Nanobody design against a Bacteroidota response regulator

Target, a response regulator from Bacteroidota (possibly a single domain of it): MKKIAVLDDDLVVLEILEVALGNLYEVKLFDHPNKLISYLDNELPDLIVMDYLLHEKNGDLISKQIKENPVTNHIPIIMFSASILKPEIIENSKCDAYIAKPFDLAELENTIAHHLQNHS

Starting nanobody: EVQLVESGGGLVQAGGSLRLSCAASGFSFTIVWATWYRQAPGKEREWVAAIMSSGRTRYADSVKGRFTISRDNSKNTVYLQMNSLKPEDTAVYYCNVFVLDSRGNLDAYWGQGTQVTVSS

Modelled complex:
């Protein structure tokens, strides 16, 4: 079973995604970037879903750091945002996909499946 | 501000050894991830070796078995031991560190680089 790490400071979003994805994937939930980074130190998920707006750091910065680390740079990253992001922010994040909130669960599931297939 | 000082570069004959150091100063913080990069004239910057806070390492195929990355957390210093050096290892070597400060903030810093020149 593929492992999906989800980072979002909104606990309601985390719970929704755990329920929606938990039948297909092993879902690991993180409400703070430091917890995700500590997890990556020991385990590598098959894909990461993360929110753009996180506590004191934007998700684009965290996404870029994961992609620049050769231990973690193979992991696909899907970024969420409730805001329309400027194209340069998306490019600088090095994320593999971007989904606007509110999101369609079918769109999310298809995007996850697509990037898991391409990075197997 | 965090300041990174790389040292240990120089001129060495093929087959020789060098040890690079990347010492961090300026603030109380913990290095979470560290990566050595190198850039030869006219070429793209490439990663060489990475070390996680867990001690897990990864090496580029071109340097496996010859280079060893290590860290000394008590000195906030990361090392790159380079053995069996070849002319194609000639480059400016940069360290990049992903750090966690005492308030839980994550950030990344680059050193200014140290020249390694390997003569045949």
């Amino acid at each position: 079973m593929k492992k999906i790490a989800v980072l979002d400071d909104d606990l309601v979003v985390l719970e929704i995604l755990e329920v929606a994805l938990g039948n297909l994937y092993e879902v690991k939930l993180f409400d703070h970037p430091n917890k995700l980074i500590s997890y990556l130190d020991n385990e590598l998920p098959d894909l990461i879903v993360m929110d753009y707006l996180l506590h004191e750091k934007n998700g684009d910065l965290i996404s870029k750091q994961i992609k620049e680390n050769p231990v973690t740079n193979h992991i696909p990253i899907i970024m969420f945002s409730a805001s329309i992001l400027k194209p340069e922010i998306i490019e600088n994040s090095k994320c593999d996909a971007y989904i606007a909130k509110p999101f369609d669960l079918a769109e999310l599931e298809n995007t996850i499946a697509h990037h898991l297939q391409n990075h197997s | 501000e965090v300041q990174l000082v790389e040292s240990g570069g120089g001129l060495v004959q093929a087959g020789g050894s060098l040890r690079l150091s990347c010492a961090a100063s300026g603030f109380s913080f913990t290095i979470v991830w560290a990566t050595w990069y190198r850039q030869a004239p006219g070429k793209e910057r490439e990663w060489v070796a990475a070390i996680m806070s867990s001690g897990r390492t990864r090496y580029a195929d071109s340097v496996k078995g010859r280079f060893t990355i290590s860290r000394d957390n008590s000195k906030n210093t990361v090392y790159l031991q380079m053995n069996s050096l070849k002319p194609e290892d000639t480059a400016v070597y940069y360290c990049n560190v992903f750090v966690l400060d005492s308030r839980g903030n994550l950030d990344a810093y680059w050193g200014q680089g140290t020249q390694v020149t390997v003569s045949s």

The site is a largely helical surface of the target. It offers hydrophobic side chains at Ile37, Leu40, Ile62 and Ile66, polar ones at Asn34, Asp41, Asn42 and Gln65, and a loop carrying Pro70 and Val71. The binder meets it with all three CDRs and with framework residues Tyr37 and Trp47. Residues are numbered sequentially along each chain, not by an antibody scheme.

Every structure and binding outcome here is computed, and none is measured. Each candidate is built on the incumbent, the best design so far, and compared with it.

1. This candidate carries Phe98→Trp in CDR3 and is predicted to underperform the incumbent, which remains the starting design. Binder Phe98 packs against target Ile37 and the side chain of Gln65. With tryptophan there is no reliable model of the complex, so any explanation is an inference, but the larger ring may not fit the space that phenylalanine fills.

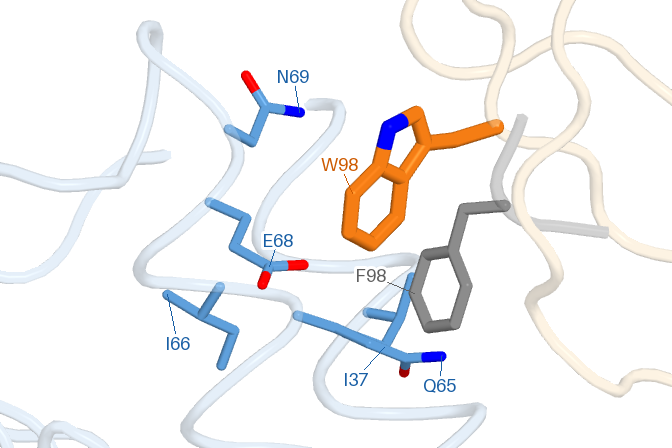
Phe98→Trp near target Ile37, Gln65 and Ile66, with the old side chain gray, the new one orange and target residues blue. Dashes in these pictures mark polar contacts in a single prediction; the text follows the consensus of the predictions, so the two can differ.

2. The binder with Ser53→Gly/Ser54→Gln in CDR2 is a stronger predicted hit and becomes the incumbent. Both serines hydrogen-bond to target Asp41. Gly53 keeps only the bond made through its backbone, Gln54 lies against Asp41 instead of bonding to it, and binder Met52 loses touch with that residue. The serine hydroxyls thus appear dispensable. Glycine may let the loop settle more comfortably, but neither replacement can be credited alone.

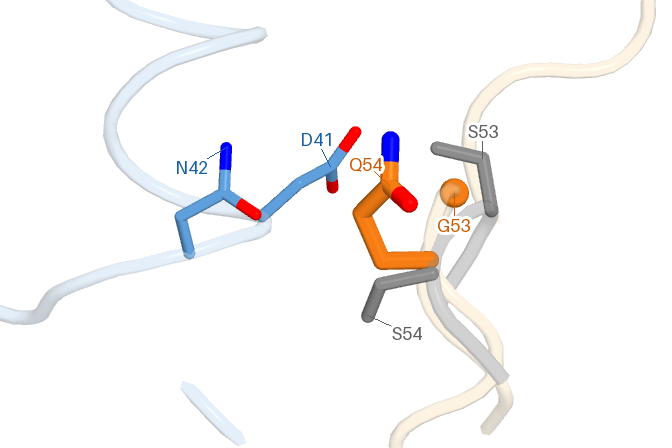
Ser53→Gly/Ser54→Gln beside target Asp41 and Asn42.

3. As for Arg56→Tyr/Arg58→Ser in CDR2, the binder is expected to bind far worse, and the pair is dropped. Binder Arg56 hydrogen-bonds to the backbone of target Asn42, while Arg58 bonds to the backbone of Pro70 and rests on Pro70 and Val71. The candidate has no dependable pose. Long, flexible donors suit exposed backbone carbonyls, and a rigid ring and a short serine may be unable to reach them.

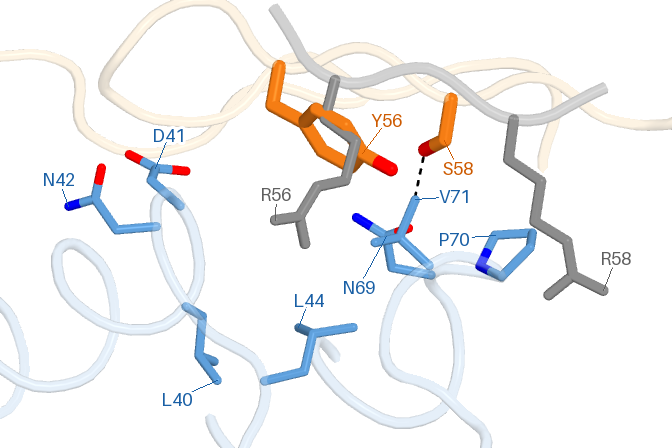
Arg56→Tyr/Arg58→Ser near target Asn42, Pro70 and Val71.

4. The Met52→Phe candidate is assessed next, and its predicted binding is far weaker than the incumbent's. Binder Met52, in CDR2, packs against target Val71, whereas the phenylalanine version cannot be placed with confidence. Both residues are hydrophobic, so shape is the likelier problem: methionine can bend around its neighbours in a way that a flat ring cannot.

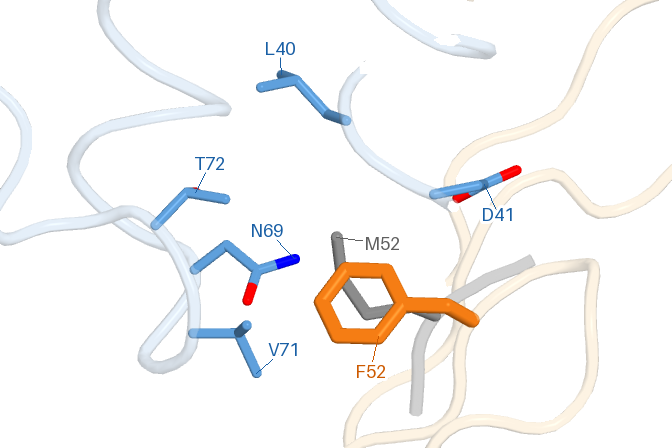
Met52→Phe near target Leu40, Asp41 and Val71.

5. Thr35→Pro/Gln54→Lys yields a much looser binder in the prediction and is set aside. In the incumbent, CDR1 Thr35 touches target Pro70 and Gln54 lies against Asp41. No credible complex emerges for the candidate. Lysine could in principle pair with the aspartate, but proline removes a backbone donor and may distort the binder's strand. The two effects cannot be separated here.

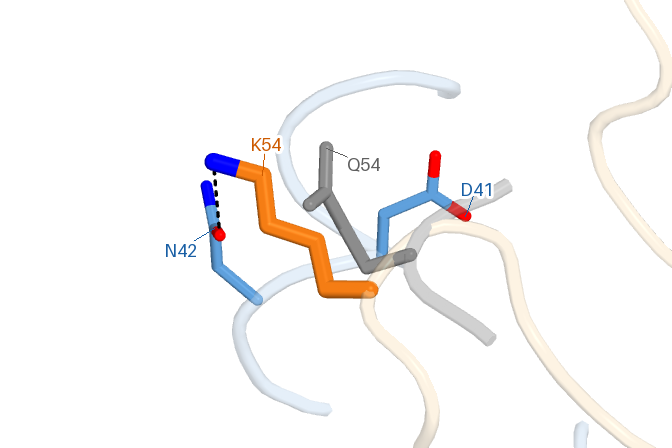
Gln54→Lys beside target Asp41 and Asn42.

6. Carrying Arg58→Lys, the candidate outperforms the incumbent in predicted binding and takes its place. Binder Lys58 does what arginine did, donating a hydrogen bond to the backbone of target Pro70 and packing along Pro70 and Val71. The contacts therefore do not explain the gain. Lysine keeps the charge and most of the reach, and its slimmer tip may simply sit better against this loop.

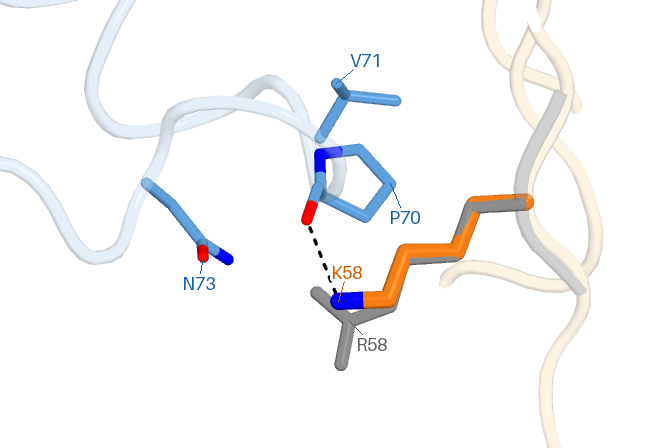
Arg58→Lys beside target Pro70, Val71 and Asn73.

7. The binder with Asn105→Ser in CDR3 is a comparable predicted hit, so the incumbent stays. Either side chain only grazes target Glu56 and Lys57. Exchanging one small polar residue for another at the rim of the interface seems to matter little.

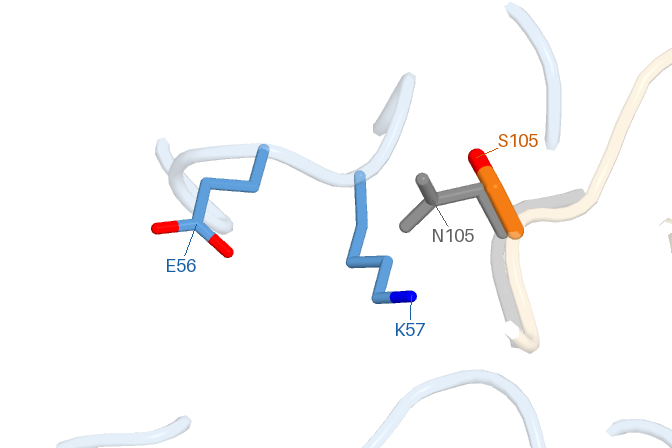
Asn105→Ser near target Glu56 and Lys57.

8. With Trp33→Val/Leu106→Lys, modelled binding ends up far worse, and neither replacement is kept. Binder Trp33, in CDR1, covers target Ile37, Leu40, Ile66 and Asn69 and hydrogen-bonds to Asp41. Leu106, in CDR3, packs on target Pro33, Asn34 and Ile62, with a backbone bond to Lys57. The candidate lacks a trustworthy pose. Valine probably leaves much of the hydrophobic patch bare, and lysine brings a charge close to Ile62, so either could be responsible.

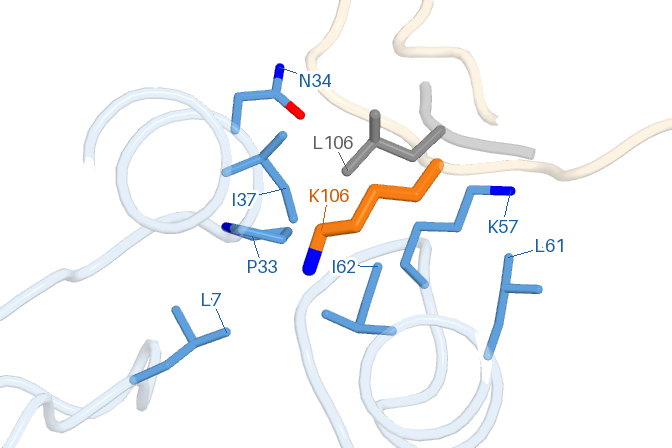
Leu106→Lys overlaid on the earlier design's pose, near target Pro33, Asn34, Lys57 and Ile62.

9. For the Met52→Lys candidate, computed binding is far weaker than the incumbent's, and its placement on the target is uncertain. Lysine is about as long and flexible as methionine, but it would put a charge where the binder meets hydrophobic target Val71. Taken with the phenylalanine result, this suggests that position 52 needs a side chain that is both pliable and nonpolar.

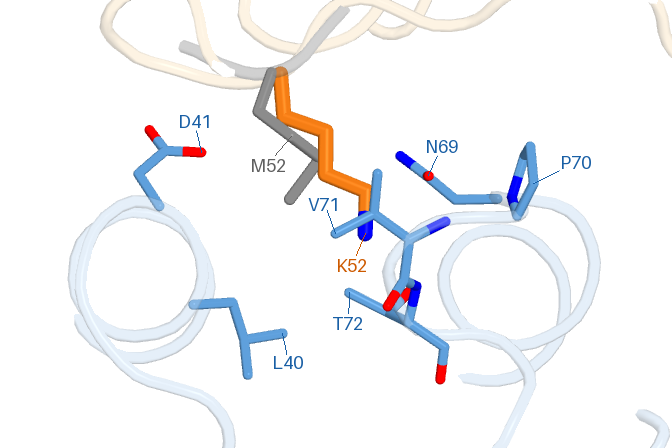
Met52→Lys overlaid on the earlier design's pose, near target Leu40, Asp41 and Val71.

10. Gly53→Tyr/Phe98→Gln, applied to the incumbent, gives a much looser predicted binder and is not retained. Binder Tyr53 preserves the backbone bond to target Asp41, and Met52 and Gln54 even gain contacts with that residue. Gln98 stays against target Gln65 and bonds to its backbone, but gives up the phenyl ring's packing on Ile37 and Ile62. Binder Leu106 also leaves Pro33, and Ala108 leaves Gln65. The added polar contacts apparently cannot repay the lost hydrophobic packing, although Tyr53 may share the blame.

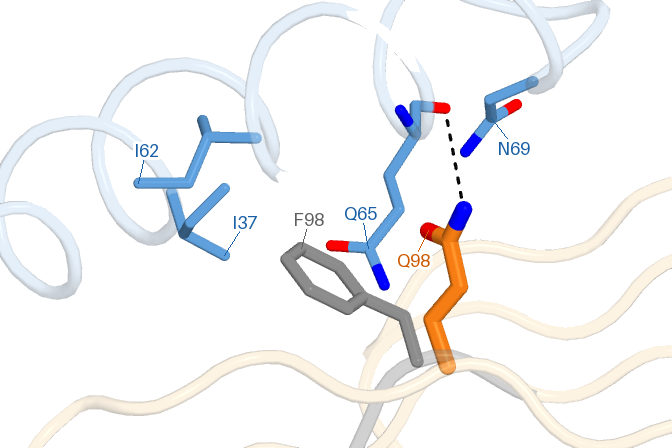
Phe98→Gln among target Ile37, Ile62, Gln65 and Asn69.

11. This candidate has Trp33→Ile alone and is predicted to fall far short of the incumbent. No convincing bound arrangement is found. Isoleucine is hydrophobic, but it has neither the broad face that spans target Ile37, Leu40 and Ile66 nor the ring NH that can bond to Asp41. Losing tryptophan is costly by itself, which suggests it could account for the result of candidate 8.

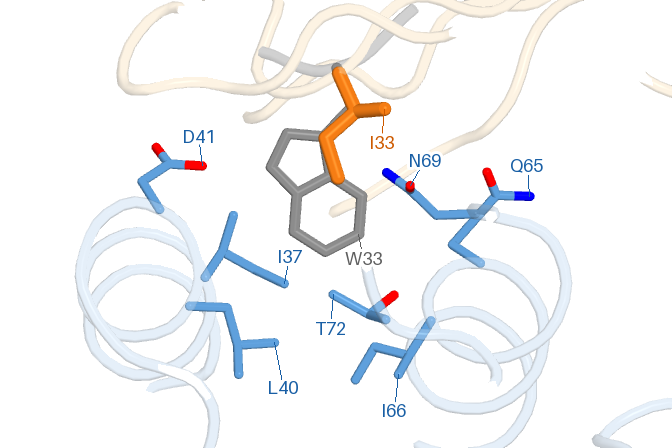
Trp33→Ile overlaid on the earlier design's pose, near target Ile37, Leu40, Asp41 and Ile66.

12. The binder with Arg56→Gln is expected to be a hit comparable to the incumbent, and arginine stays. The hydrogen bond to the backbone of target Asn42 disappears, and Gln56 merely brushes Val71. That bond seems to be worth little, perhaps because water can satisfy it instead. The loss in candidate 3 more likely reflects serine at 58 or the bulk of tyrosine at 56.

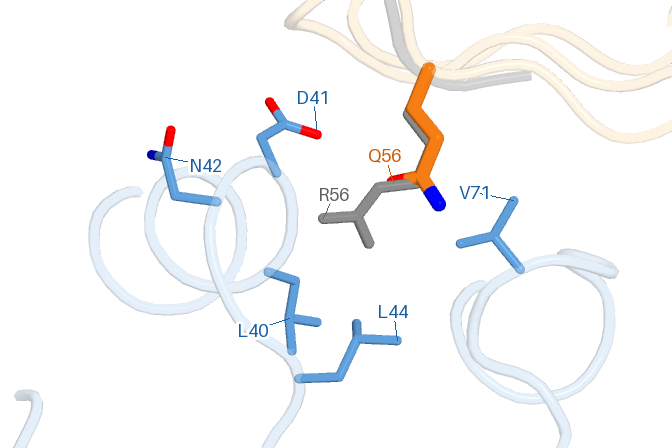
Arg56→Gln near target Asp41, Asn42 and Val71.

13. As for Gln54→Pro/Leu106→Ile, the binder is modelled as binding worse, and the incumbent holds. Binder Pro54 makes only faint contact with target Asp41 and Asn42. Ile106 packs on Leu61 and Ile62, losing Pro33, Asn34 and the backbone bond to Lys57. Elsewhere, binder Val32, Met52 and Leu100 pick up target Ile37, Thr72 and Asn34 respectively, while Thr35 loses Pro70 and Gly104 loses its bond to Asn34. Such scattered changes suggest a shifted fit, which either replacement could cause.

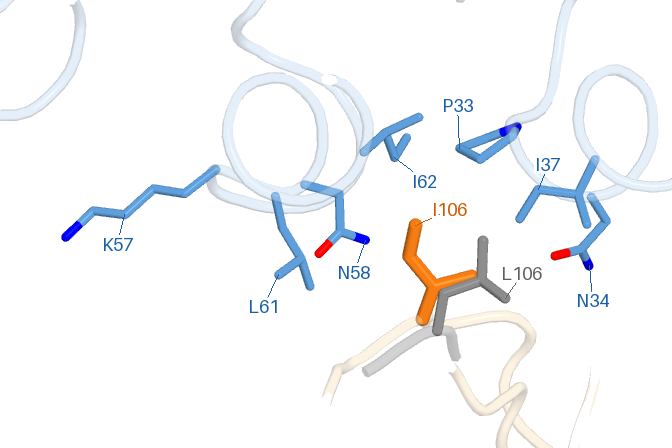
Leu106→Ile among target Pro33, Asn34, Leu61 and Ile62.

14. The Leu106→Val candidate has predicted binding on par with the incumbent's and is not adopted. Like isoleucine, binder Val106 settles on target Leu61 and Ile62. Gly104 again loses its bond to Asn34, and Leu100 again moves against that residue. Since this rearrangement costs nothing evident here, Pro54 becomes the likelier cause of the preceding loss.

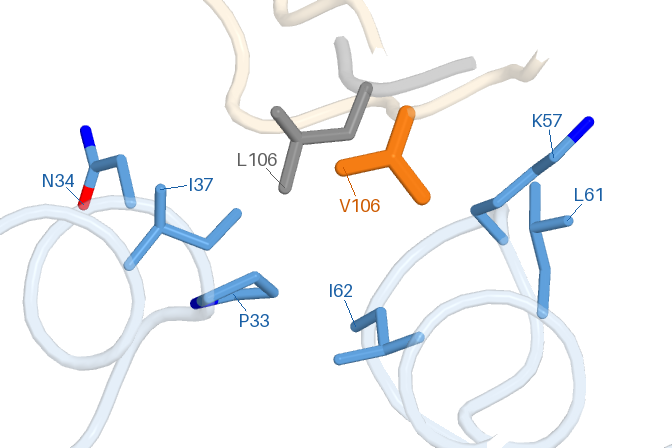
Leu106→Val among target Pro33, Asn34, Leu61 and Ile62.

15. Asn96→Leu/Asp107→Val in CDR3 yields a far looser binder by prediction, and the pair is discarded. Binder Asn96 is only marginally in contact with target Gln65, as is Asp107 with Lys57 and Leu61, yet the candidate has no reliable pose. These light contacts do not explain the loss. The polar residues may support the shape of CDR3, or Asp107 may benefit from the nearby charge of Lys57.

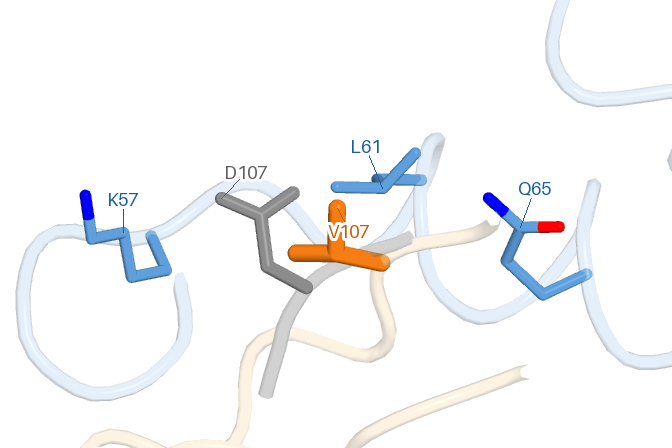
Asp107→Val near target Lys57, Leu61 and Gln65.

16. Carrying Leu106→Gln, the candidate matches the incumbent in computed binding, so leucine remains. Binder Gln106 keeps only the packing on target Ile62. Trp33 gains contact with Gln65 as Ala108 loses it, and the Gly104 bond to Asn34 goes. Position 106 appears to accept a neutral polar side chain, so leucine's particular contacts are probably not essential.

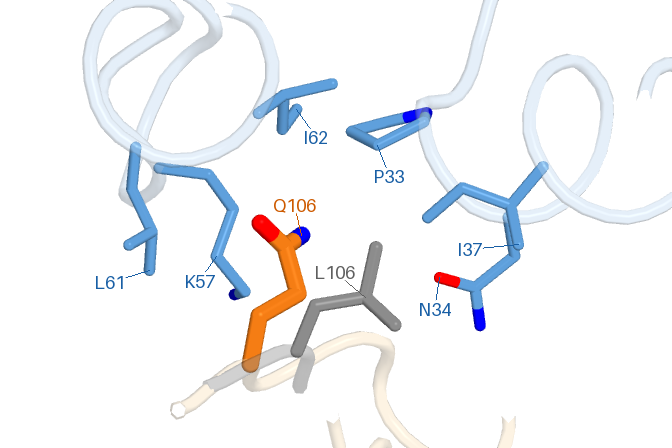
Leu106→Gln near target Pro33, Asn34 and Ile62.

17. The binder with Leu106→Tyr is a stronger predicted hit and becomes the incumbent. Binder Tyr106 retains the packing on target Pro33, Asn34 and Ile62, extends it to Ile37, and hydrogen-bonds to Asn34. The backbone bonds from position 106 to Lys57 and from Gly104 to Asn34 are both lost. A ring with a polar tip suits this mixed surface, and the gain plausibly comes from reaching Ile37 and bonding to Asn34, which leucine, valine and glutamine do not do.

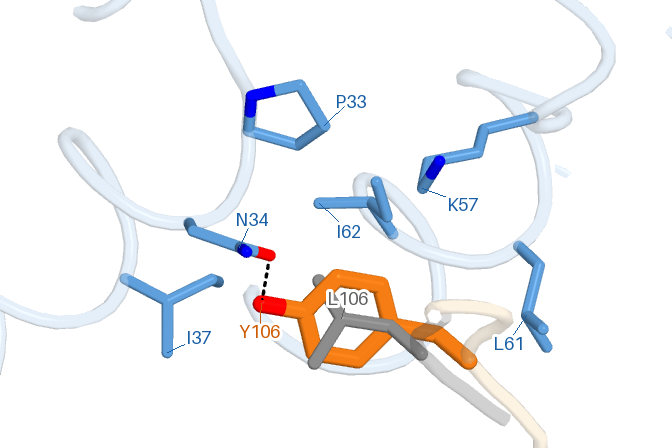
Leu106→Tyr among target Pro33, Asn34, Ile37 and Ile62.

18. With Phe98→Val, the binder is expected to bind far worse, and phenylalanine is kept. Binder Val98 no longer reaches target Ile37 and scarcely meets Gln65, while Tyr106 loses its hydrogen bond to Asn34. The phenyl ring may both fill this space and help hold Tyr106 in position. With tryptophan also disfavored, the position seems to select for size as well as hydrophobicity.

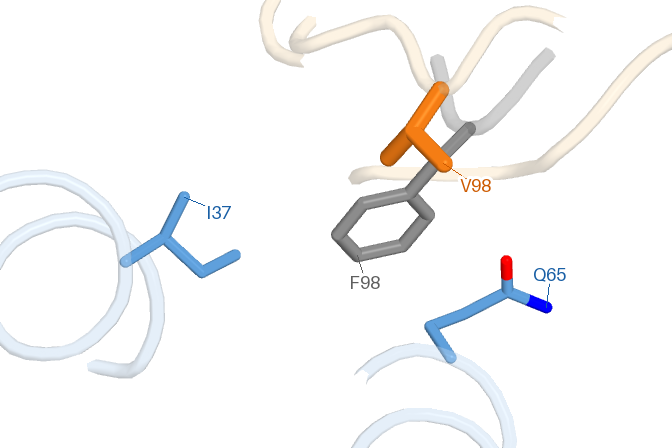
Phe98→Val near target Ile37 and Gln65.

19. For Thr35→Ser/Gly104→Ser, predicted binding is weaker than the incumbent's, and the pair is not carried forward. Binder Ser35 loses threonine's contact with target Pro70, and Ala50 loses Pro70 too. Gly104 only skims Lys57, and Ser104 has no consistent contact. The missing threonine methyl may loosen the packing around Pro70, though serine at 104 could also restrict CDR3.

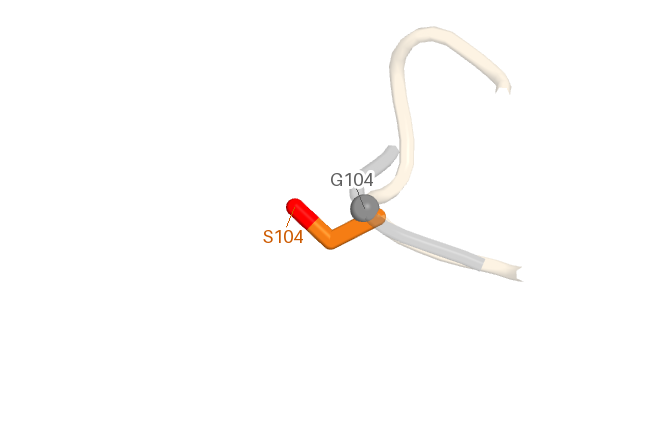
Gly104→Ser, with no target residue close enough to be drawn.

The best design overall is candidate 17, which combines Ser53→Gly/Ser54→Gln/Arg58→Lys/Leu106→Tyr. It is predicted to bind far better than the starting nanobody, with moderate confidence in the modelled interface.

Final nanobody: EVQLVESGGGLVQAGGSLRLSCAASGFSFTIVWATWYRQAPGKEREWVAAIMGQGRTKYADSVKGRFTISRDNSKNTVYLQMNSLKPEDTAVYYCNVFVLDSRGNYDAYWGQGTQVTVSS

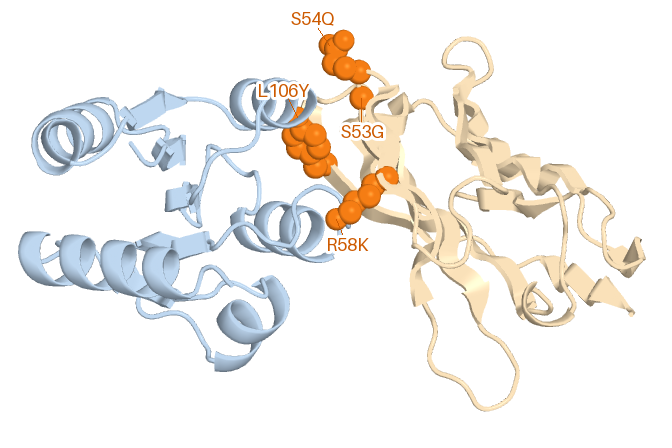
The whole final complex, with the target pale blue, the binder pale orange and the side chains that differ from the start as orange spheres.

The predictions favor a binder that covers the hydrophobic patch around target Ile37 with aromatic side chains, each sized to its place. Binder position 33 prefers tryptophan, which spans Ile37, Leu40 and Ile66 and bonds to Asp41. Position 98 prefers phenylalanine, against Ile37 and Gln65. Position 106 is more tolerant but does best with tyrosine, which packs from Pro33 to Ile62 and bonds to Asn34.

At the target's Pro70 and Val71 loop, the models favor flexible, nonpolar methionine at binder position 52 and lysine at 58 to reach the Pro70 backbone. Binder Thr35, Trp47 and Ala50 complete that packing, and Tyr37 bonds to the backbone of target Glu68. Beside target Asp41, the favored pair is Gly53 and Gln54, with the backbone of 53 supplying the hydrogen bond. Binder positions 56 and 105 accept the neutral polar replacements tried.

The predictions argue against shrinking Trp33, making Phe98 larger or smaller, and putting a ring or a positive charge at 52. Proline at 35 or 54, serine at 35 or 58, and hydrophobic residues at 96 and 107 also warrant caution, though each was tried only as part of a pair.